The target was MbtH, a small bacterial protein that partners with nonribosomal peptide synthetases.

Target sequence: MFDDDQATYVVVVNHEEQYSIWPAHRELPAGWRSDGTTGTRNECLDHIEQVWIDMRPLSLRRRMADAA

The site covered a strand (Q18 to P23), the loop after it (including R26, P29 and W32), a helix bearing R41, L45, I48 and E49, and the stretch from W52 to R63.

Starting minibinder, 81 residues: SLEFEEDDVELYLEKNVGNFRVTIVARLNKKEKEIEIKAKIVKLNPKEAEEDEELEEEIKLWIQYYKEDKEDGFEKLLEEN

Predicted complex (target, then binder):
Amino acid sequence: MFDDDQATYVVVVNHEEQYSIWPAHRELPAGWRSDGTTGTRNECLDHIEQVWIDMRPLSLRRRMADAA
Amino acid sequence: SLEFEEDDVELYLEKNVGNFRVTIVARLNKKEKEIEIKAKIVKLNPKEAEEDEELEEEIKLWIQYYKEDKEDGFEKLLEEN
């Protein structure tokens, strides 16, 4: 029995600049890449809080920028 | 209640947006070969959040775009698993 309550996660991002956490020990999900950040669940979520400022998908942001 | 097996693929995100906390869970259902997306908005400061309905509506639109984009961001996951 493991008393390991600490899981290690990696921050992953897709081509629409949407972010998520992912278990560090598993192969990255198809379509998502690591952004280089690893840590506990909360450390990864804090990182996402800092870097994901515009929640809109990249394609939507581009369409709105063209209309400006 | 639903039971999820430990080896299922799951993407998880929580983010604060103003007076709201947004949680998104995207899970690959290998049996049905589809992506299940659940989203929740929680009011961090209910009195202040209640006064900011415009932001809440923007968050709902963002969640809808997140769900609609799942085929581009998640399509490879379905093909590989």
């Amino acid at each position: 029995m493991f008393d390991d309550d600490q899981a290690t996660y990696v921050v992953v991002v897709n081509h629409e600049e949407q972010y998520s956490i992912w278990p560090a020990h598993r192969e990255l999900p198809a379509g998502w890449r690591s952004d280089g950040t690893t840590g506990t669940r909360n450390e990864c979520l804090d990182h996402i809080e800092q870097v994901w400022i515009d929640m809109r998908p990249l394609s939507l942001r581009r369409r709105m920028a063209d209309a400006a | 209640s639903l039971e999820f097996e430990e080896d299922d693929v799951e993407l998880y995100l929580e983010k604060n947006v103003g007076n709201f906390r947004v949680t998104i869970v995207a899970r690959l259902n290998k049996k049905e070969k589809e992506i299940e997306i659940k989203a929740k908005i929680v009011k961090l400061n209910p009195k202040e959040a209640e006064e900011d309905e415009e932001l809440e509506e923007e968050i709902k639109l963002w969640i809808q775009y997140y769900k609609e984009d799942k085929e581009d961001g998640f399509e490879k996951l379905l093909e590989e698993n």

All structures and binding effects were computed rather than measured. Each mutant was built on the best design so far, and every swap refers to the binder.

## Mutant 1: I59→T/Y65→H

These swaps in helix 2 were predicted to be tolerated, without a gain. Both made side chains smaller and more polar, but neither design docked convincingly, so contacts could not be compared. The starting design stayed.

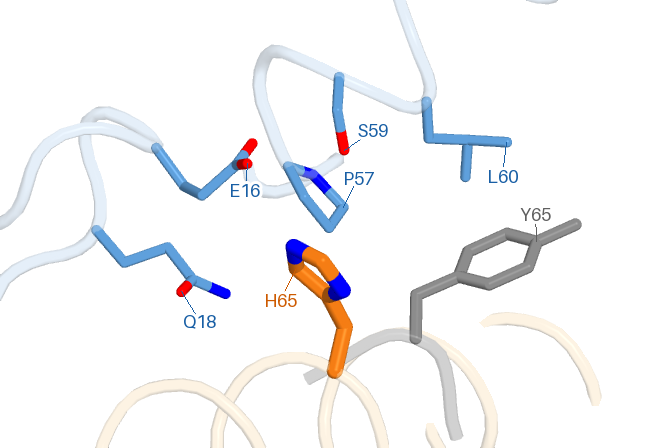
Y65→H with target E16, Q18 and P57, showing the old side chain in gray, the new one in orange and target residues in blue. In every panel, a dashed line is a polar contact in that particular model; some don't hold up in repeat predictions, and the text doesn't count them.

## Mutant 2: K15→Q/E80→Q

Neutralizing a charge in strand 1 and another in helix 2 gave a poorer predicted binder. With no reliable placement on the target, the cause remained unclear.

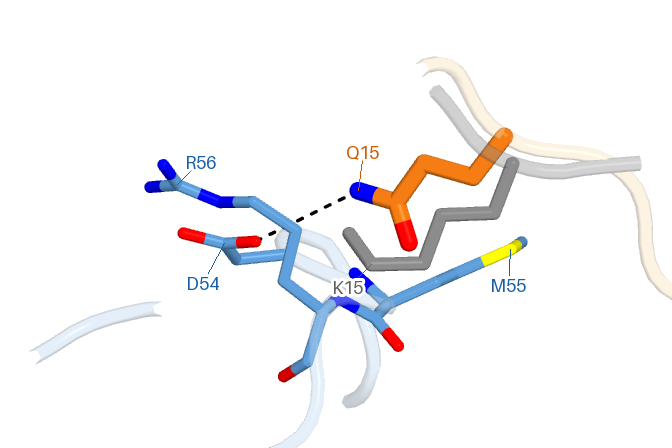
K15→Q with target D54, M55 and R56, the old binder overlaid on the new pose.

## Mutant 3: D7→E/Y66→T

This pair was predicted to be damaging. It lengthened an acidic loop residue and replaced a helix 2 aromatic with threonine, which generally suits helices poorly. Docking was too uncertain to blame either swap.

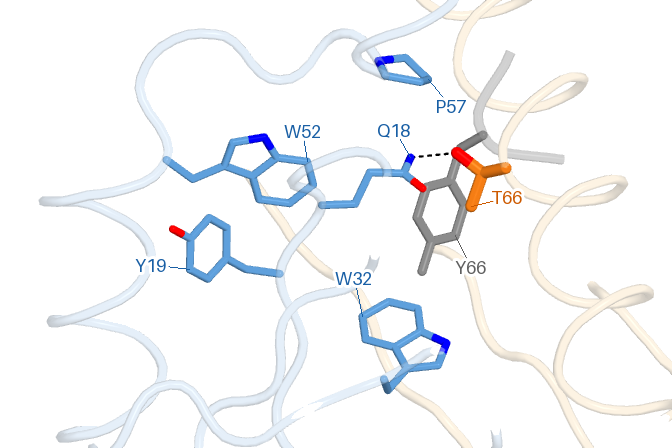
Y66→T with target Q18, Y19, W32 and W52.

## Mutant 4: E10→I/L11→H

With these neighbors in strand 1 swapped, the design was predicted to bind more weakly. One position lost a charge and the other became more polar, but there were no trustworthy contacts to interpret.

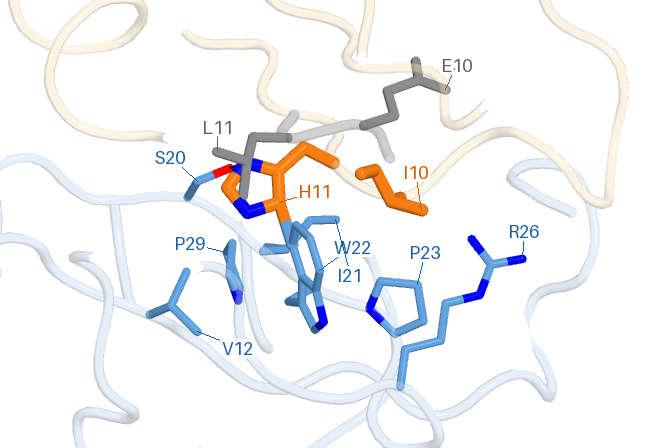
E10→I/L11→H with target S20, I21, W22 and P29.

## Mutant 5: L2→F/V9→A

This combination was predicted to be advantageous and was carried forward. The binder now had a well-defined position, with A9 in strand 1 against target W22, while loop residue F2 made no consistent contact. Alanine may have let the strand settle against the tryptophan, though the swaps were not tested separately.

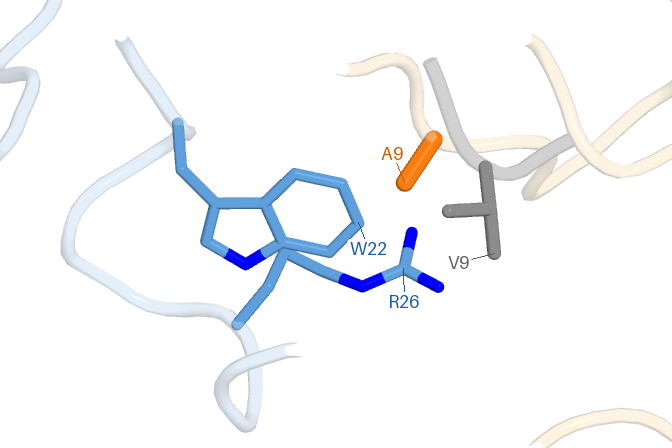
V9→A with target W22 and R26.

## Mutant 6: L13→F/F74→M

A poorer predicted binder resulted, and the docking became uncertain again. Binder L13, in strand 1, had rested against target I48 and W52, where a rigid ring might not fit. F74 in helix 2 had no stable target contact, but its swap could also have mattered.

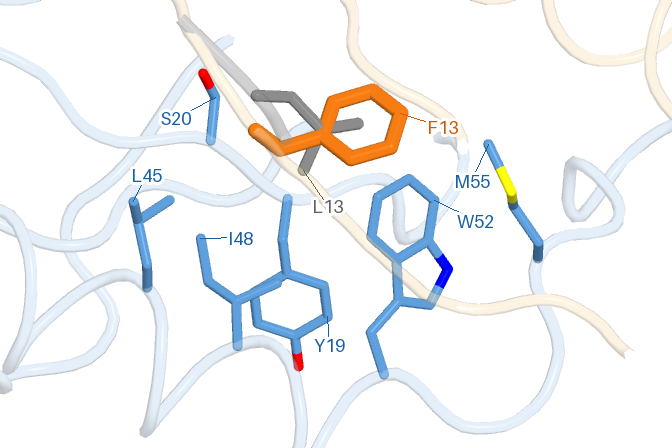
L13→F with target L45, I48 and W52.

## Mutant 7: E6→P

Proline in this loop was predicted to be damaging and left the binder without a reliable placement. E6 had not consistently touched the target, so contacts did not explain the loss. Proline's restricted backbone may have disturbed the approach to strand 1.

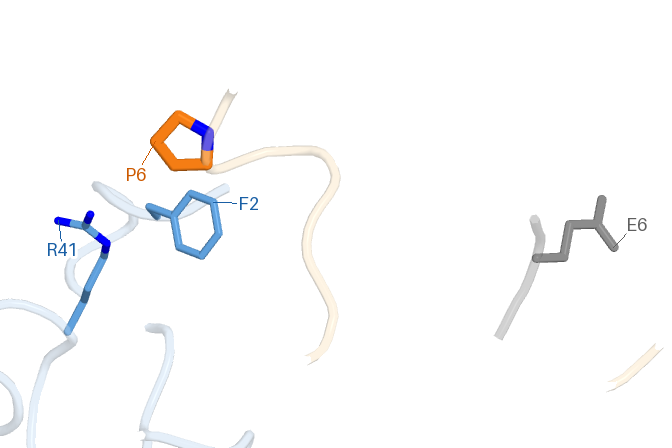
E6→P overlaid on the earlier design's pose, with target F2 and R41.

## Mutant 8: Y66→K/K70→R

This helix 2 mutant was predicted to bind far more weakly and no longer docked convincingly. Binder Y66 had lain against target Q18 and W32 and hydrogen-bonded to S20, while binder K70 also touched W32. Putting a charge in place of the packed ring was the likelier problem, although arginine could have contributed.

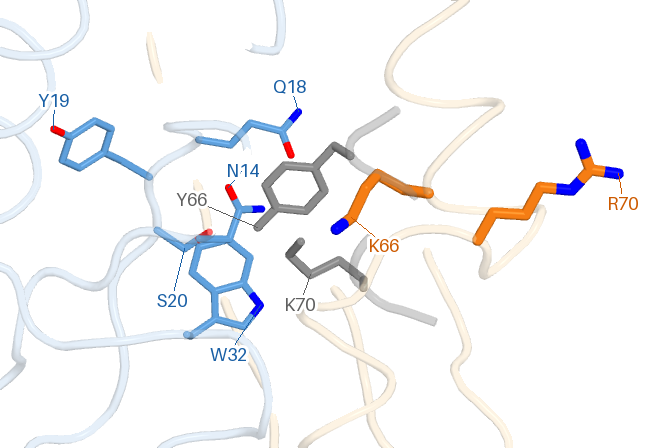
Y66→K/K70→R overlaid on the earlier design's pose, with target Q18, S20 and W32.

## Mutant 9: N16→T

Threonine at this strand 1 position made a better predicted binder and was kept. The backbone hydrogen bond to target E49 was present before and after, so no new contact explained the gain. Threonine favors strands more than asparagine does and may have steadied this one.

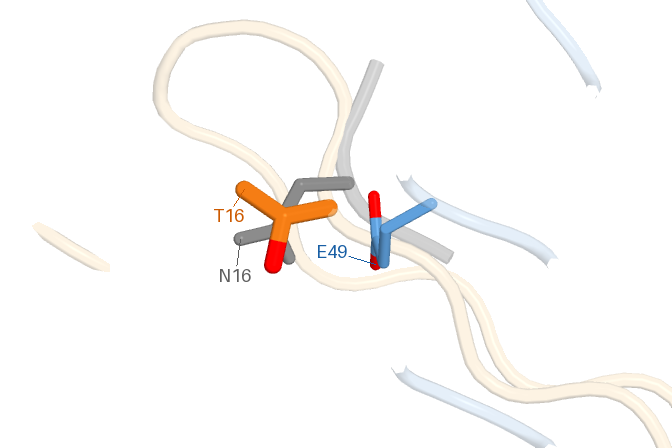
N16→T with target E49.

## Mutant 10: F74→L

This helix 2 swap was predicted to be advantageous and joined the best design so far. Where phenylalanine had found no lasting contact, leucine nestled against target W22 and P29. Binder L77 also reached W22, and binder Y66 gained packing against target Y19 and a hydrogen bond to its backbone. The smaller side chain apparently let the helix seat more closely.

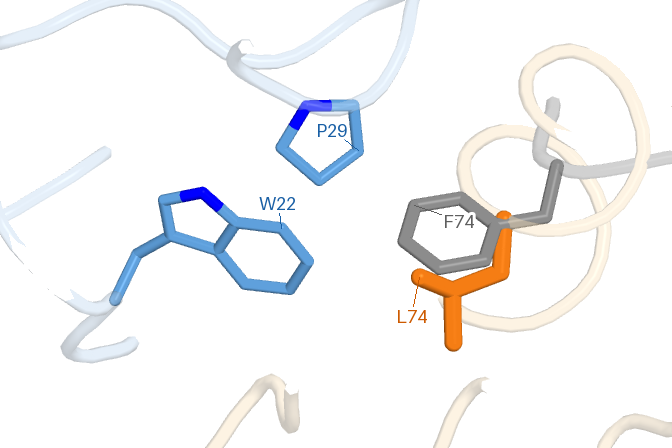
F74→L with target W22 and P29, the old binder overlaid on the new pose.

## Mutant 11: D8→E/A9→G

Predicted binding was essentially unchanged by these strand 1 swaps, which were not kept. E8 made a backbone hydrogen bond to target R26, which D8 had only grazed, while glycine gave up most of alanine's contact with target W22. The two effects may have canceled.

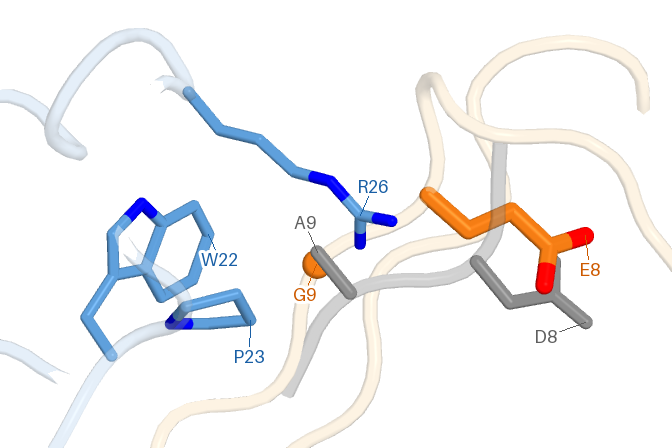
D8→E/A9→G with target W22, P23 and R26.

## Mutant 12: Y12→H/R21→H

The double histidine mutant was a poorer predicted binder. In strand 1, H12 kept the backbone pairing and packing with target I21 and hydrogen-bonded to R41, but lost tyrosine's packing against R41 and L45. In strand 2, replacing R21 removed a salt bridge to target E49. Either loss could have been responsible, and a new salt bridge from binder E14 to target R41 evidently did not compensate.

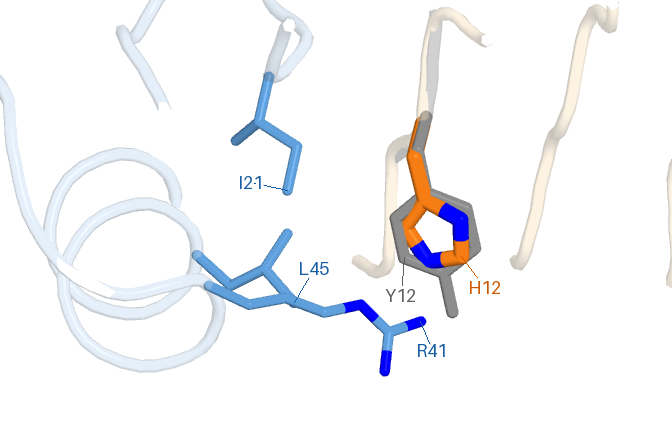
Y12→H with target I21, R41 and L45.

## Mutant 13: F4→N/K70→M

This design was predicted to bind more tightly, and both swaps were retained. Loop position 4 had no consistent target contact either way. M70 lay against target W32 as lysine had, plausibly offering the ring a similar chain without the cost of burying a charge. Binder W62 gained contact with target P57, and binder D69 with N14 and W32, while Y66 lost its packing against target Y19. The contacts pointed toward methionine, but its effect was not isolated.

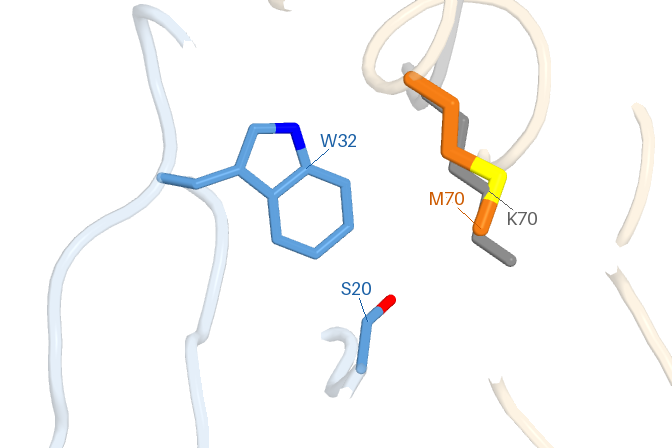
K70→M with target S20 and W32.

## Mutant 14: F2→L/A9→L

These swaps were predicted to be tolerated, with no gain, and were set aside. Position 2 still lacked a stable contact. L9 touched target R26 as well as W22, and binder K15 reached target M55. Since leucine fitted here, small size alone seemed a poor explanation for mutant 5. Valine's branching next to the backbone may have mattered, or the intervening swaps may have made the position more forgiving.

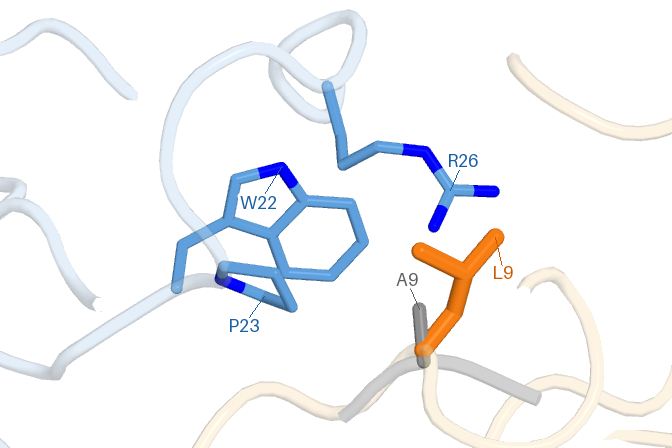
A9→L with target W22, P23 and R26.

## Mutant 15: D8→G/Y66→L

The pair gave a better predicted binder and became the best design so far. G8 formed a backbone hydrogen bond to target R26. L66 stayed against target Q18 and W32 but gave up tyrosine's contact with W52 and its hydrogen bonds to Y19 and S20.

Elsewhere, binder Y12 gained a hydrogen bond to target R41, L13 replaced L11 against target S20, and G73 lost its backbone bond to target A30. A similar R26 bond had brought no net gain in mutant 11, so the benefit may have come from this wider resettling, with neither swap clearly responsible.

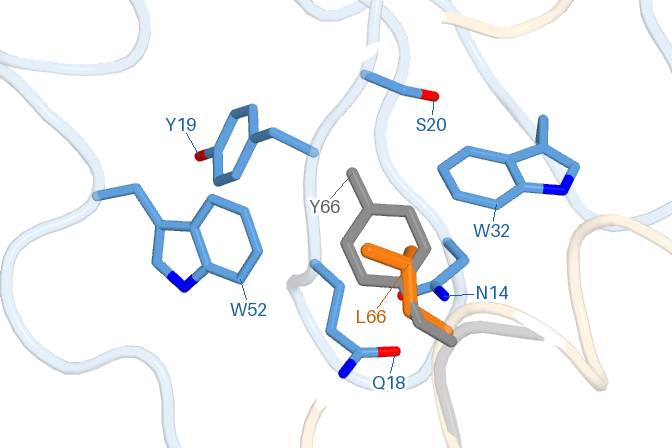
Y66→L with target Q18, Y19, S20, W32 and W52.

## Mutant 16: K30→L/L66→F

Together these were predicted to be damaging. Loop residue L30 only brushed target R26. F66 added target Y19, S20 and W52 to leucine's contacts, but binder L13 lost S20. The ring may have crowded strand 1, or losing the loop lysine may have hurt. Touching more of the target did not ensure tighter predicted binding.

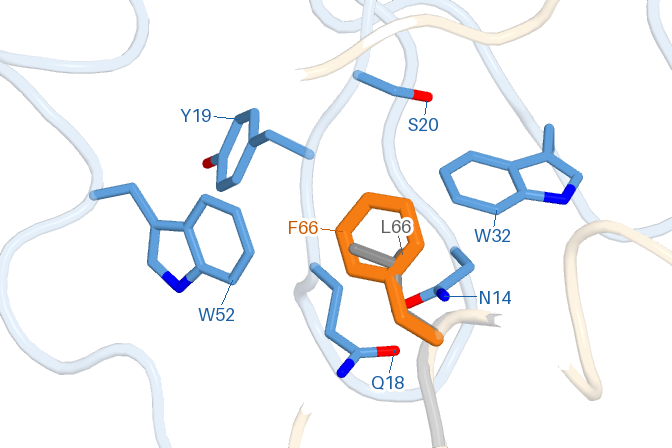
L66→F with target Q18, Y19, S20, W32 and W52.

## Mutant 17: D69→N

Removing this helix 2 charge was predicted to be tolerated, with no advantage, so aspartate stayed. Asparagine kept the backbone hydrogen bond to target W32, lost packing against N14 and W32, and traded hydrogen bonds to N14 and H15 for one to Q18. Binder G73 regained target A30, while L13 lost target S20. The charge itself appeared dispensable.

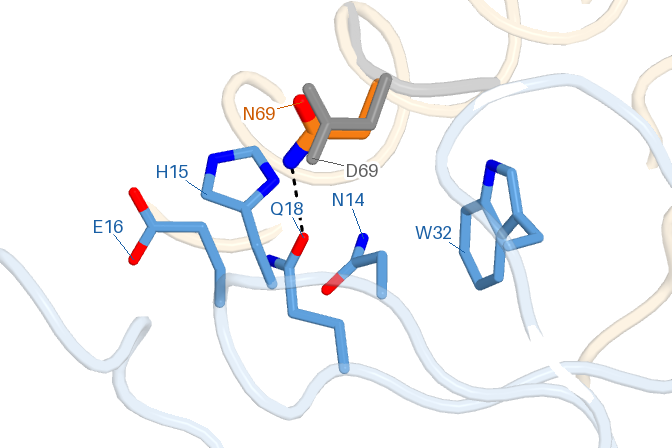
D69→N with target N14, H15, Q18 and W32.

## What the target wants

The best design overall was mutant 15, a far better predicted binder than the start, with a confidently modeled interface. It carried L2→F/F4→N/D8→G/V9→A/N16→T/Y66→L/K70→M/F74→L.

Final sequence: SFENEEDGAELYLEKTVGNFRVTIVARLNKKEKEIEIKAKIVKLNPKEAEEDEELEEEIKLWIQYLKEDMEDGLEKLLEEN

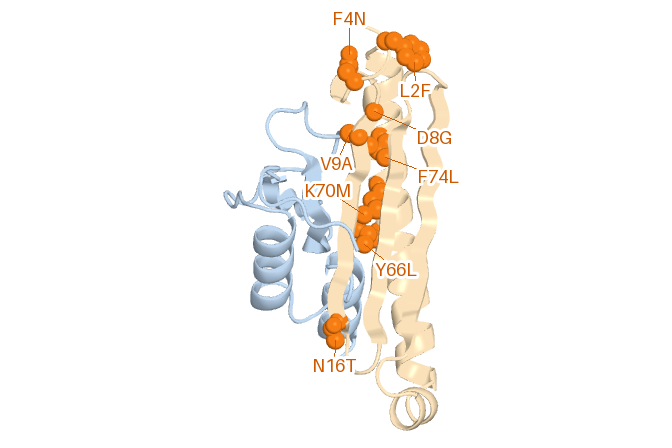
The final complex, with the target in pale blue, the binder in pale orange and side chains that differ from the start as orange spheres.

The predictions favored an interface built from strand 1 and helix 2. On the strand, aromatic Y12 paired with the backbone of target I21 and covered R41 and L45. Nonpolar A9 and L11 met target W22, and L13 met I48 and W52. Threonine was preferred to asparagine at binder position 16. Complementary charges flanked this patch, with binder K15 and R21 at target E49, and binder E5 at target R26.

On the helix, the favored designs placed medium-sized nonpolar side chains against the target's tryptophans: L66 and M70 at W32, and L74 and L77 at W22. Binder aromatics W62 and Y65 covered target P57, and position 69 accepted either aspartate or asparagine for hydrogen bonding.

The predictions argued against proline at binder position 6 and phenylalanine at 74. Less certainly, because the swaps came in pairs, they disfavored lysine, threonine or phenylalanine at 66, phenylalanine at 13, and histidine at 11, 12 or 21.